User: The target is dUTP diphosphatase from Faecalibaculum rodentium.

Target sequence: MEVQIKFYGDSDPMTLVCESLIAKDDGKTIAMGKKASREMLEEMLRMQADLDAVIIKGRGHSYDQLYGNNSYDRAILDELGELNHELKAEWCWWKSSQKPVVRERVLEEFVDVLHFSLSEALATDHVGACGGFNMASYIIDRCLEHVADKDCEVDQGTDVLDIIDWGKEKGPALVKAVKLMNWLGFTLEEVFNAYKAKNAVNFQRQREGY

Starting binder: GMYPEDLVFKILDLTFEAVKEGKINPKDEPAGEINIIKDNGDIIELPLDLSDPDLYKKILDAIKKAMKS

Computed backbone of the complex, before any changes:
């Protein structure tokens, strides 16, 4: 079976070749069935949308501008650099004395990656929702696939550069963030609680007029 | 082996990248076309219509239909 995709305004169609499809396994659908994980992802998107309405619009920006200018890619790249810095004891060969990796610091930097990944998902939904297709729902379904299979998807042999090299993997940043969460050994519950705490602080700062 | 849902996700990942790169206008009705080409040469044609709230289900159903023949 082949799937050809043609975007109007592009002369070269893309072809996906699929040699083997499994007809009778609904295990992927079952992986989507974790209600609590879905509720946490949806709540973070709602919380991020409320924060974006204050910060982005208050500074004269828009989802269209930030999406079209690759602003999310640059912000995520910057935060991935800071996350990699918190992992420095694992890869820095030229220092004779190193501080150990601090899990709470790694979680803080991961939440910053997640913040921009959530905002990208909302920006994509804003751009794609012009006629009713729910891009955020698609992105959540992709994330739930990886959350549900966490123990089966943690690859001890996965190169850290492949995980943090966002430019090699196509698809939504939020899906990549969930894969990174699993590789770092965080649960969705831990990440959700850390995100809520940081979101509350960010709202308080905005209300105080900083 | 791959599941039908995985193939739909690959199609939507490519569509996501096309929107991000400015290759398509997601407001176009449709923004493109999807052709599912069976091994016997038969084709199931679908509009790539990001205004359609049932797009995921339509793509999935078409892939499953193509598998039955």
């Amino acid at each position: 079976m082949e799937v050809q995709i043609k975007f109007y305004g592009d002369s070269d169609p893309m072809t996906l070749v699929c040699e083997s499809l499994i007809a009778k396994d609904d295990g992927k659908t079952i992986a989507m069935g974790k209600k609590a994980s879905r509720e946490m992802l949806e709540e973070m998107l709602r919380m991020q949308a409320d924060l974006d309405a204050v910060i982005i619009k208050g500074r004269g920006h828009s989802y269209d501008q930030l999406y079209g200018n690759n602003s999310y890619d640059r912000a995520i790249l910057d935060e991935l650099g800071e996350l990699n810095h918190e992992l420095k004891a694992e890869w820095c060969w030229w220092k004779s004395s190193q501080k150990p990796v601090v899990r709470e610091r790694v979680l803080e930097e991961f939440v910053d990656v997640l913040h921009f990944s959530l905002s990208e998902a909302l920006a994509t939904d804003h751009v794609g929702a012009c006629g009713g297709f729910n891009m955020a729902s698609y992105i959540i379904d992709r994330c739930l696939e990886h959350v549900a299979d966490k123990d089966c998807e943690v690859d001890q042999g996965t190169d850290v550069l492949d995980i943090i090299d966002w430019g090699k993997e196509k698809g939504p940043a939020l899906v990549k963030a969930v894969k990174l969460m699993n590789w770092l050994g965080f649960t969705l519950e831990e990440v959700f609680n850390a995100y809520k705490a940081k979101n509350a602080v960010n709202f308080q700062r905005q209300r105080e007029g900083y | 082996g791959m599941y039908p849902e995985d193939l739909v996700f690959k199609i939507l990942d490519l569509t996501f990248e096309a929107v991000k790169e400015g290759k398509i206008n997601p407001k176009d009705e449709p923004a493109g076309e999807i052709n599912i080409i069976k091994d016997n040469g038969d084709i199931i044609e679908l509009p790539l219509d990001l205004s359609d709230p049932d797009l995921y289900k339509k793509i999935l159903d078409a892939i499953k239909k193509a598998m039955k023949s």

Advisor: All structures and binding effects here are computed, not measured, and may be mistaken.

User: Does P4G+L14T+K20D compromise predicted binding relative to the starting design?

Advisor: Yes, it does, and no reliable pose emerges. In the binder's first helix, L14 packs against target M14 and L16, while K20 forms salt bridges with target D73 and E120. Aspartate could repel those acids, and glycine could loosen the helix, but the effects can't be separated.

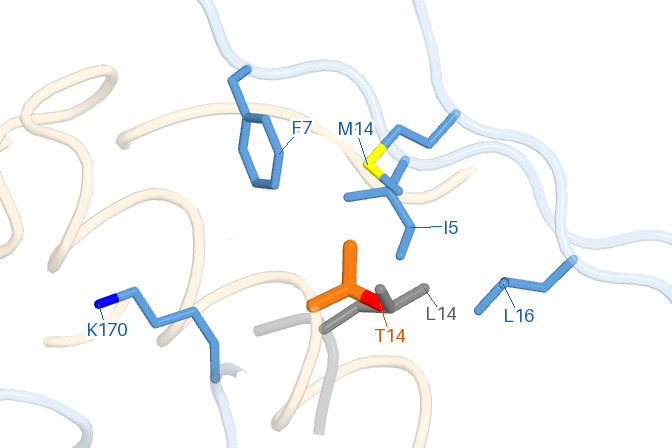
L14T near target M14 and L16, with the old side chain gray, the new one orange and target residues blue. Only one of the repeated predictions is pictured each time, with dashes for its possible hydrogen bonds; the text follows the consensus of the predictions, so the two can differ.

User: Would L14R+G32L+E33K be expected to bind less well?

Advisor: Yes, far less well, with no dependable pose. Arginine brings charge to L14's greasy contact. The other changes sit in the binder's first strand, which pairs with the target's strand at K6 and Y8, where an added lysine might repel K6.

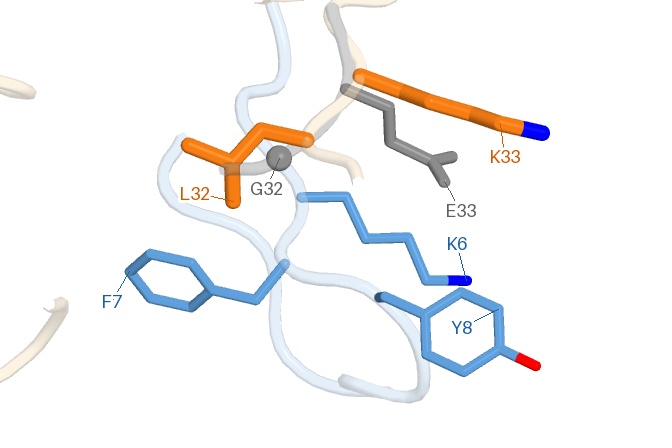
E33K and G32L beside target K6, F7 and Y8.

User: Will the target be bound less tightly after Y3E+F9L+I37V?

Advisor: Yes, less tightly in the prediction, which leaves the placement uncertain. Binder Y3 rests on target I22, F9 on Y138 and R142, and I37 on E2. Each replacement is smaller, so lost packing is a possible cause.

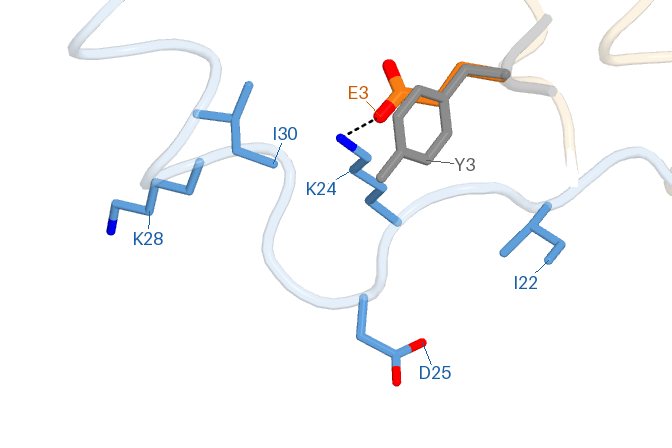
Y3E near target I22 and K24.

User: Does D6S+L12K+L50K weaken or strengthen the association?

Advisor: It is predicted to weaken it, leaving no trustworthy pose. Binder L12 packs against target F133 and Y138, and L50 grazes F133. Lysines may suit that aromatic patch poorly, outweighing any relief from removing binder D6's charge near target E145.

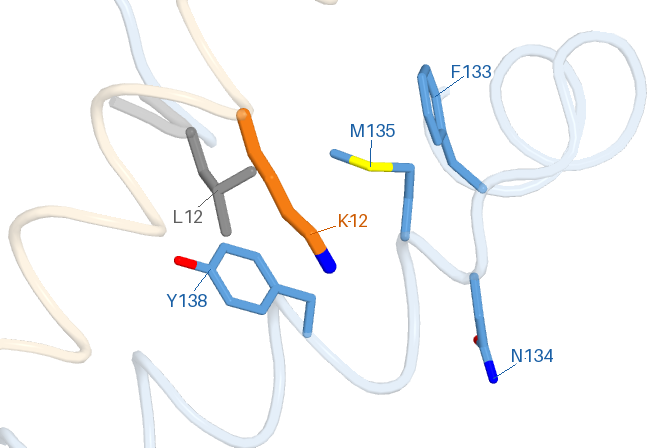
L12K near target F133 and Y138.

User: Would you keep K20E or drop it?

Advisor: Drop it; predicted binding suffers, and the binder finds no convincing position. Its lysine lies against target Y67 and pairs with D73 and E120. Reversing that charge probably turns attraction into repulsion.

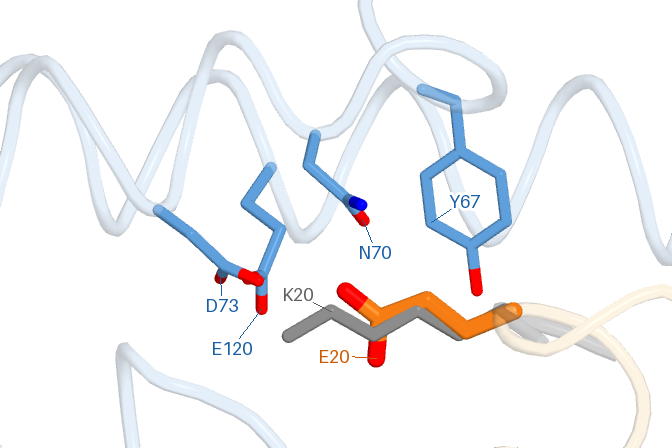
K20E, overlaid on the earlier pose, with target Y67, D73 and E120.

User: Any binding benefit from L7I+K27N+L48S?

Advisor: None. It's a predicted liability, with no settled pose. Binder L7 packs against target V3 and L21, K27 against C130, and L48, in the second strand, against F7. Serine would cover less of that ring, though no single change can be blamed.

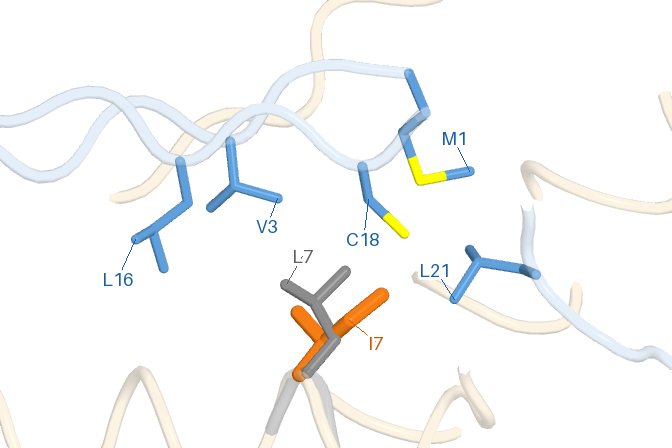
L7I, overlaid on the earlier pose, with target V3 and L21.

User: Does Y3I+L50I+S51N compromise binding relative to the best design so far?

Advisor: Yes, the model has it binding worse and cannot place it reliably. All are loop positions: binder Y3 meets target I22, while L50 and S51 lie by G131. These contacts don't explain the loss.

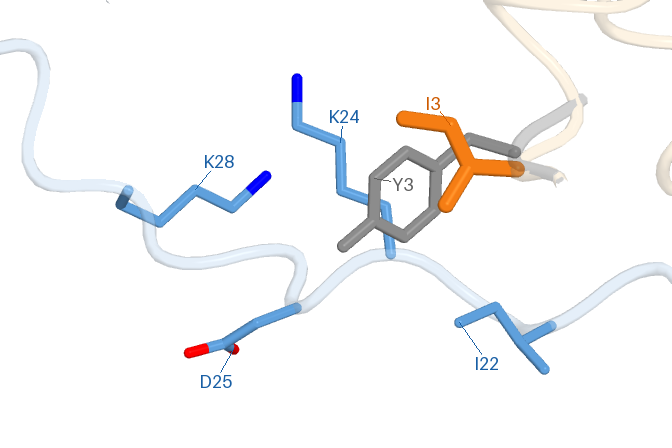
Y3I near target I22 and K24.

User: Would E17R bind less well?

Advisor: Yes, less well by prediction, with no firm pose. Binder E17, on the first helix, lies against target K170. Arginine would put like charges together, a plausible cause.

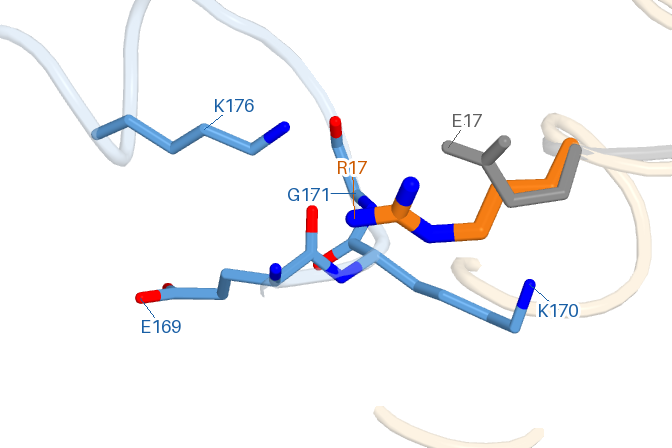
E17R, overlaid on the earlier pose, with target K170.

User: Will the target be held less tightly after E5T+I11A+D13N?

Advisor: Yes, the computed hold is weaker and the pose unresolved. Binder E5 has no lasting contact, but I11 packs against target V3 and I5, and D13 hydrogen-bonds to Y138 and pairs with R142. Lost bulk or lost charge could each matter.

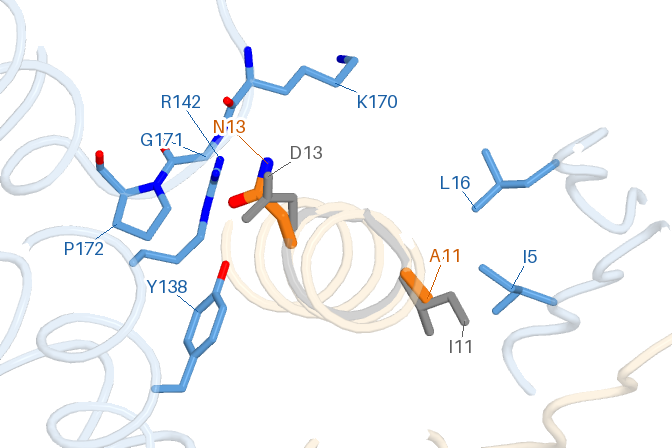
D13N and I11A, overlaid on the earlier pose, with target I5, Y138 and R142.

User: Does E33W weaken or strengthen the association?

Advisor: Neither, as modelled, so it isn't adopted. Tryptophan keeps the backbone pairing with target K6 and adds packing on Q4 and P13, but loses glutamate's hydrogen bond to Y8. Elsewhere, binder K23 gains a salt bridge with target D10, while N35 loses its side-chain bond to target Q4. The gains and losses seem to cancel.

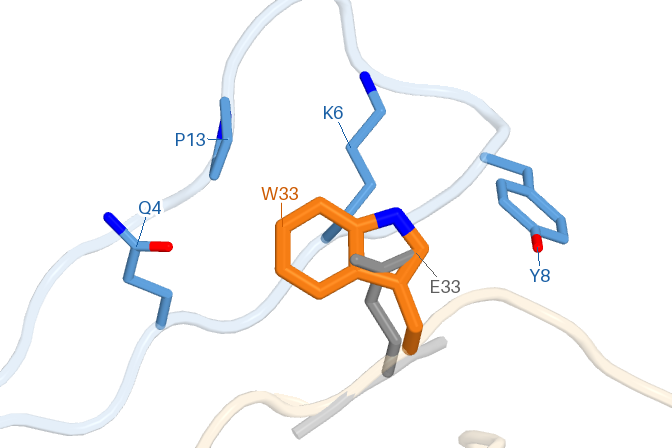
E33W among target Q4, K6, Y8 and P13.

User: Keep D13Y+G32A+N35T or drop it?

Advisor: Drop it; binding is predicted to suffer, and no credible pose remains. Tyrosine cannot supply binder D13's salt bridge with target R142. The other changes might disturb the strand pairing, where binder N35 bonds to target Q4.

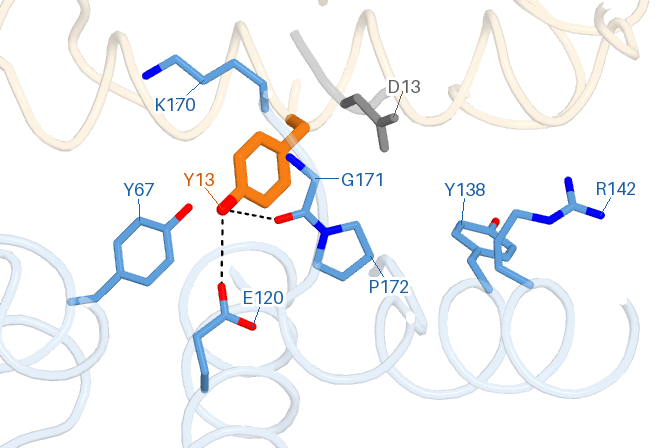
D13Y near target Y138 and R142.

User: Any benefit from S51Q?

Advisor: Yes, a predicted benefit, making this the best design so far. In the loop after the binder's second strand, serine rests against target G131. Glutamine instead hydrogen-bonds to the backbone of target V127, probably thanks to its longer reach. Binding is computed to improve even though binder L12 loses contact with target F133.

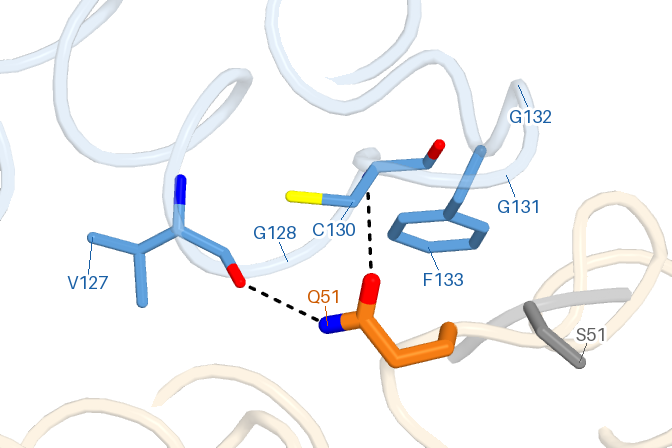
S51Q near target V127 and G131.

User: Does Y3S+K10E+L14I compromise binding relative to that design?

Advisor: No, it's a predicted improvement, and all three changes carry forward. Binder I14 keeps leucine's contacts with target I5, M14 and L16 and adds F7. E10 packs against target L16, which lysine only brushed, while S3 gives up target I22 but keeps K24. A snugger hydrophobic fit may help, though this step isolates no change.

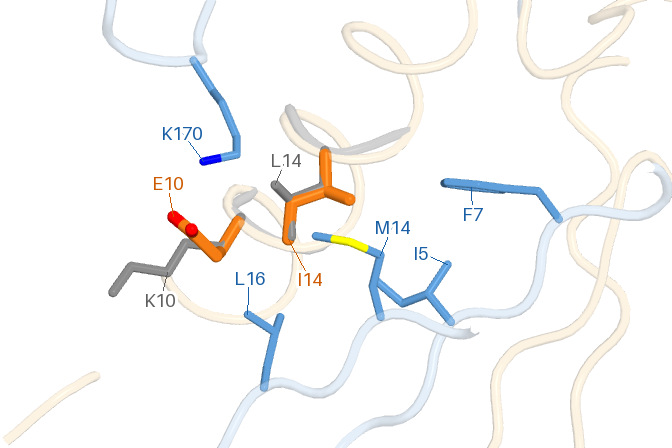
L14I and K10E with target I5, F7, M14 and L16.

User: Would K20R bind less well than the best design so far?

Advisor: Yes, it is expected to bind far less well. Arginine packs against target Y67 and hydrogen-bonds to it, but the salt bridges with D73 and E120 disappear. Binder L7 also loses target V3. Together with K20E, this suggests the site needs both lysine's charge and its shape.

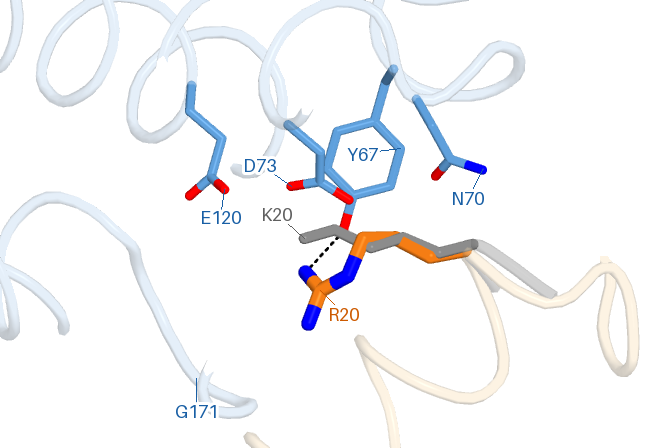
K20R with target Y67, D73 and E120.

User: Will binding be less tight after E17Q+Q51L+I63L?

Advisor: Yes, much less tight in the model. Binder Q17 loses the contact with target K170. L51 packs against target A129 and C130, but its side chain cannot hydrogen-bond to V127. Position 63, in the second helix, remains a glancing contact. The lost interactions at 17 and 51 are plausible causes.

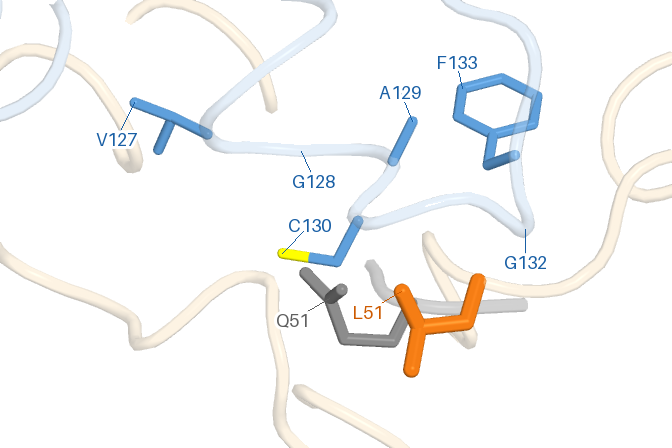
Q51L near target V127, A129 and C130.

User: Does K23M+K27D+Y56A weaken or strengthen the association?

Advisor: It weakens the predicted association greatly. Binder Y56, in the second helix, packs against target Y138, whereas alanine only skims F133. Loop positions 23 and 27 make light contacts before and after, though aspartate may be unwelcome near target D64. Binder F16 also loses target Y67, and Q51 its bond to V127, so the damage may be shared.

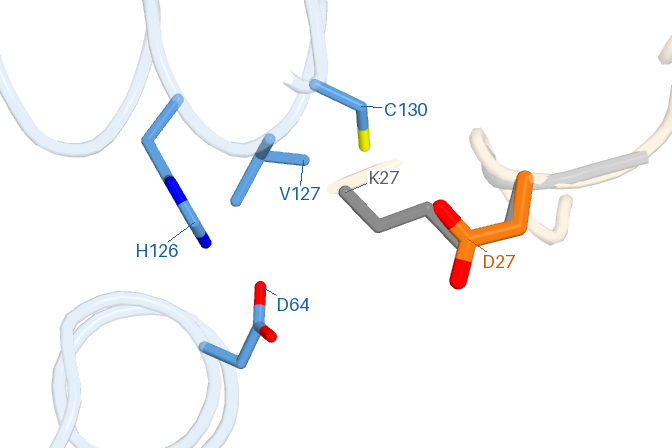
K27D near target D64, V127 and C130.

User: Would you keep S3T+E5Q+Y56F?

Advisor: Either way; predicted binding hardly shifts, so the best design so far stays. Binder T3 meets target K24 as serine does, and Q5 loses only a faint contact there. F56 keeps target Y138 and adds F133, suggesting that the ring matters more than the hydroxyl.

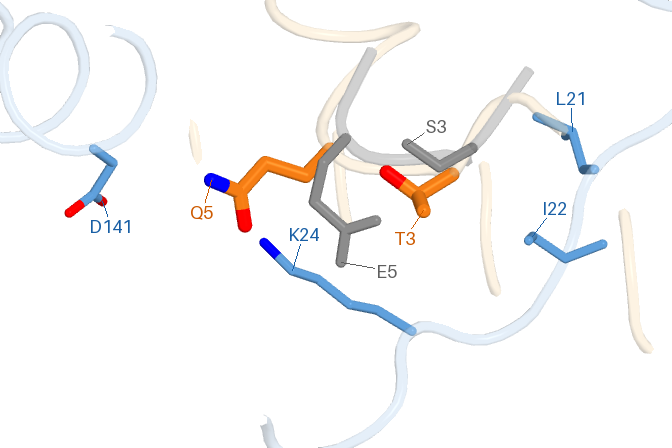
S3T and E5Q near target I22 and K24.

User: Any benefit from F9Y+K64E+M67A?

Advisor: Yes, a predicted benefit, and the changes are kept. Binder Y9 lies against target R142 just as phenylalanine does, and position 64 has no lasting contact either way. A67 gives up methionine's packing on target L21, which binder M2 and L7 also lose. The contacts don't account for the gain.

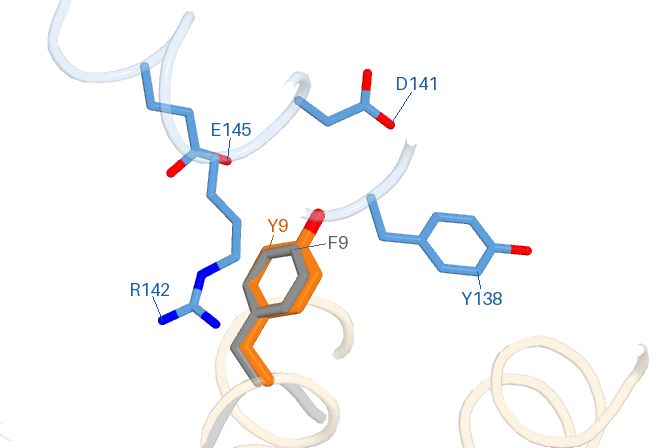
F9Y near target Y138 and R142.

User: Which design is best overall?

Advisor: This one, carrying Y3S+F9Y+K10E+L14I+S51Q+K64E+M67A. It is predicted to bind far better than the start, with a confidently modelled interface.

Final binder: GMSPEDLVYEILDITFEAVKEGKINPKDEPAGEINIIKDNGDIIELPLDLQDPDLYKKILDAIEKAAKS

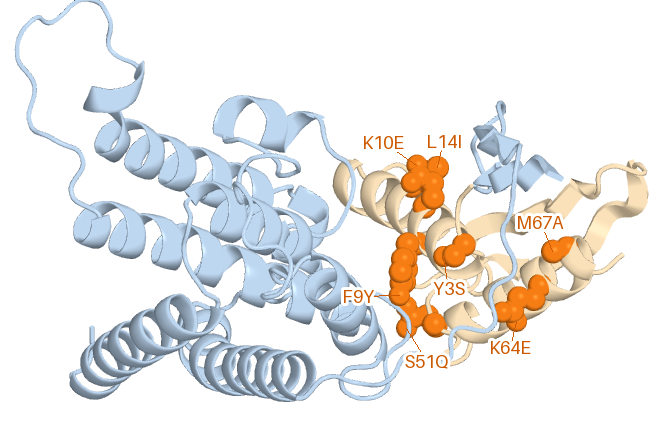
The final complex, with the target pale blue, the binder pale orange and side chains that differ from the start as orange spheres.

User: What does this target want from a binder?

Advisor: The predictions favor a helix with hydrophobic side chains at 7, 11 and 14 against target V3, I5, M14 and L16, and an aromatic at 16 against Y67 and M135. Alongside it, a strand pairs through the backbones of 31, 33, 35 and 37 with target Y8, K6, Q4 and E2. Position 33 accepts glutamate or tryptophan.

Single changes give the clearest preferences: lysine at 20 for target D73 and E120, glutamate over arginine at 17 beside K170, and glutamine at 51 for the V127 backbone. Grouped changes suggest, less firmly, aspartate at 13 and an aromatic at 9 for target R142, plus an aromatic at 56 for Y138.

The predictions argue against an acid or even arginine at 20 and a positive charge at 17. More tentatively, they also disfavor polar or charged replacements at 12, 14 and 48, and alanine at 11 or 56.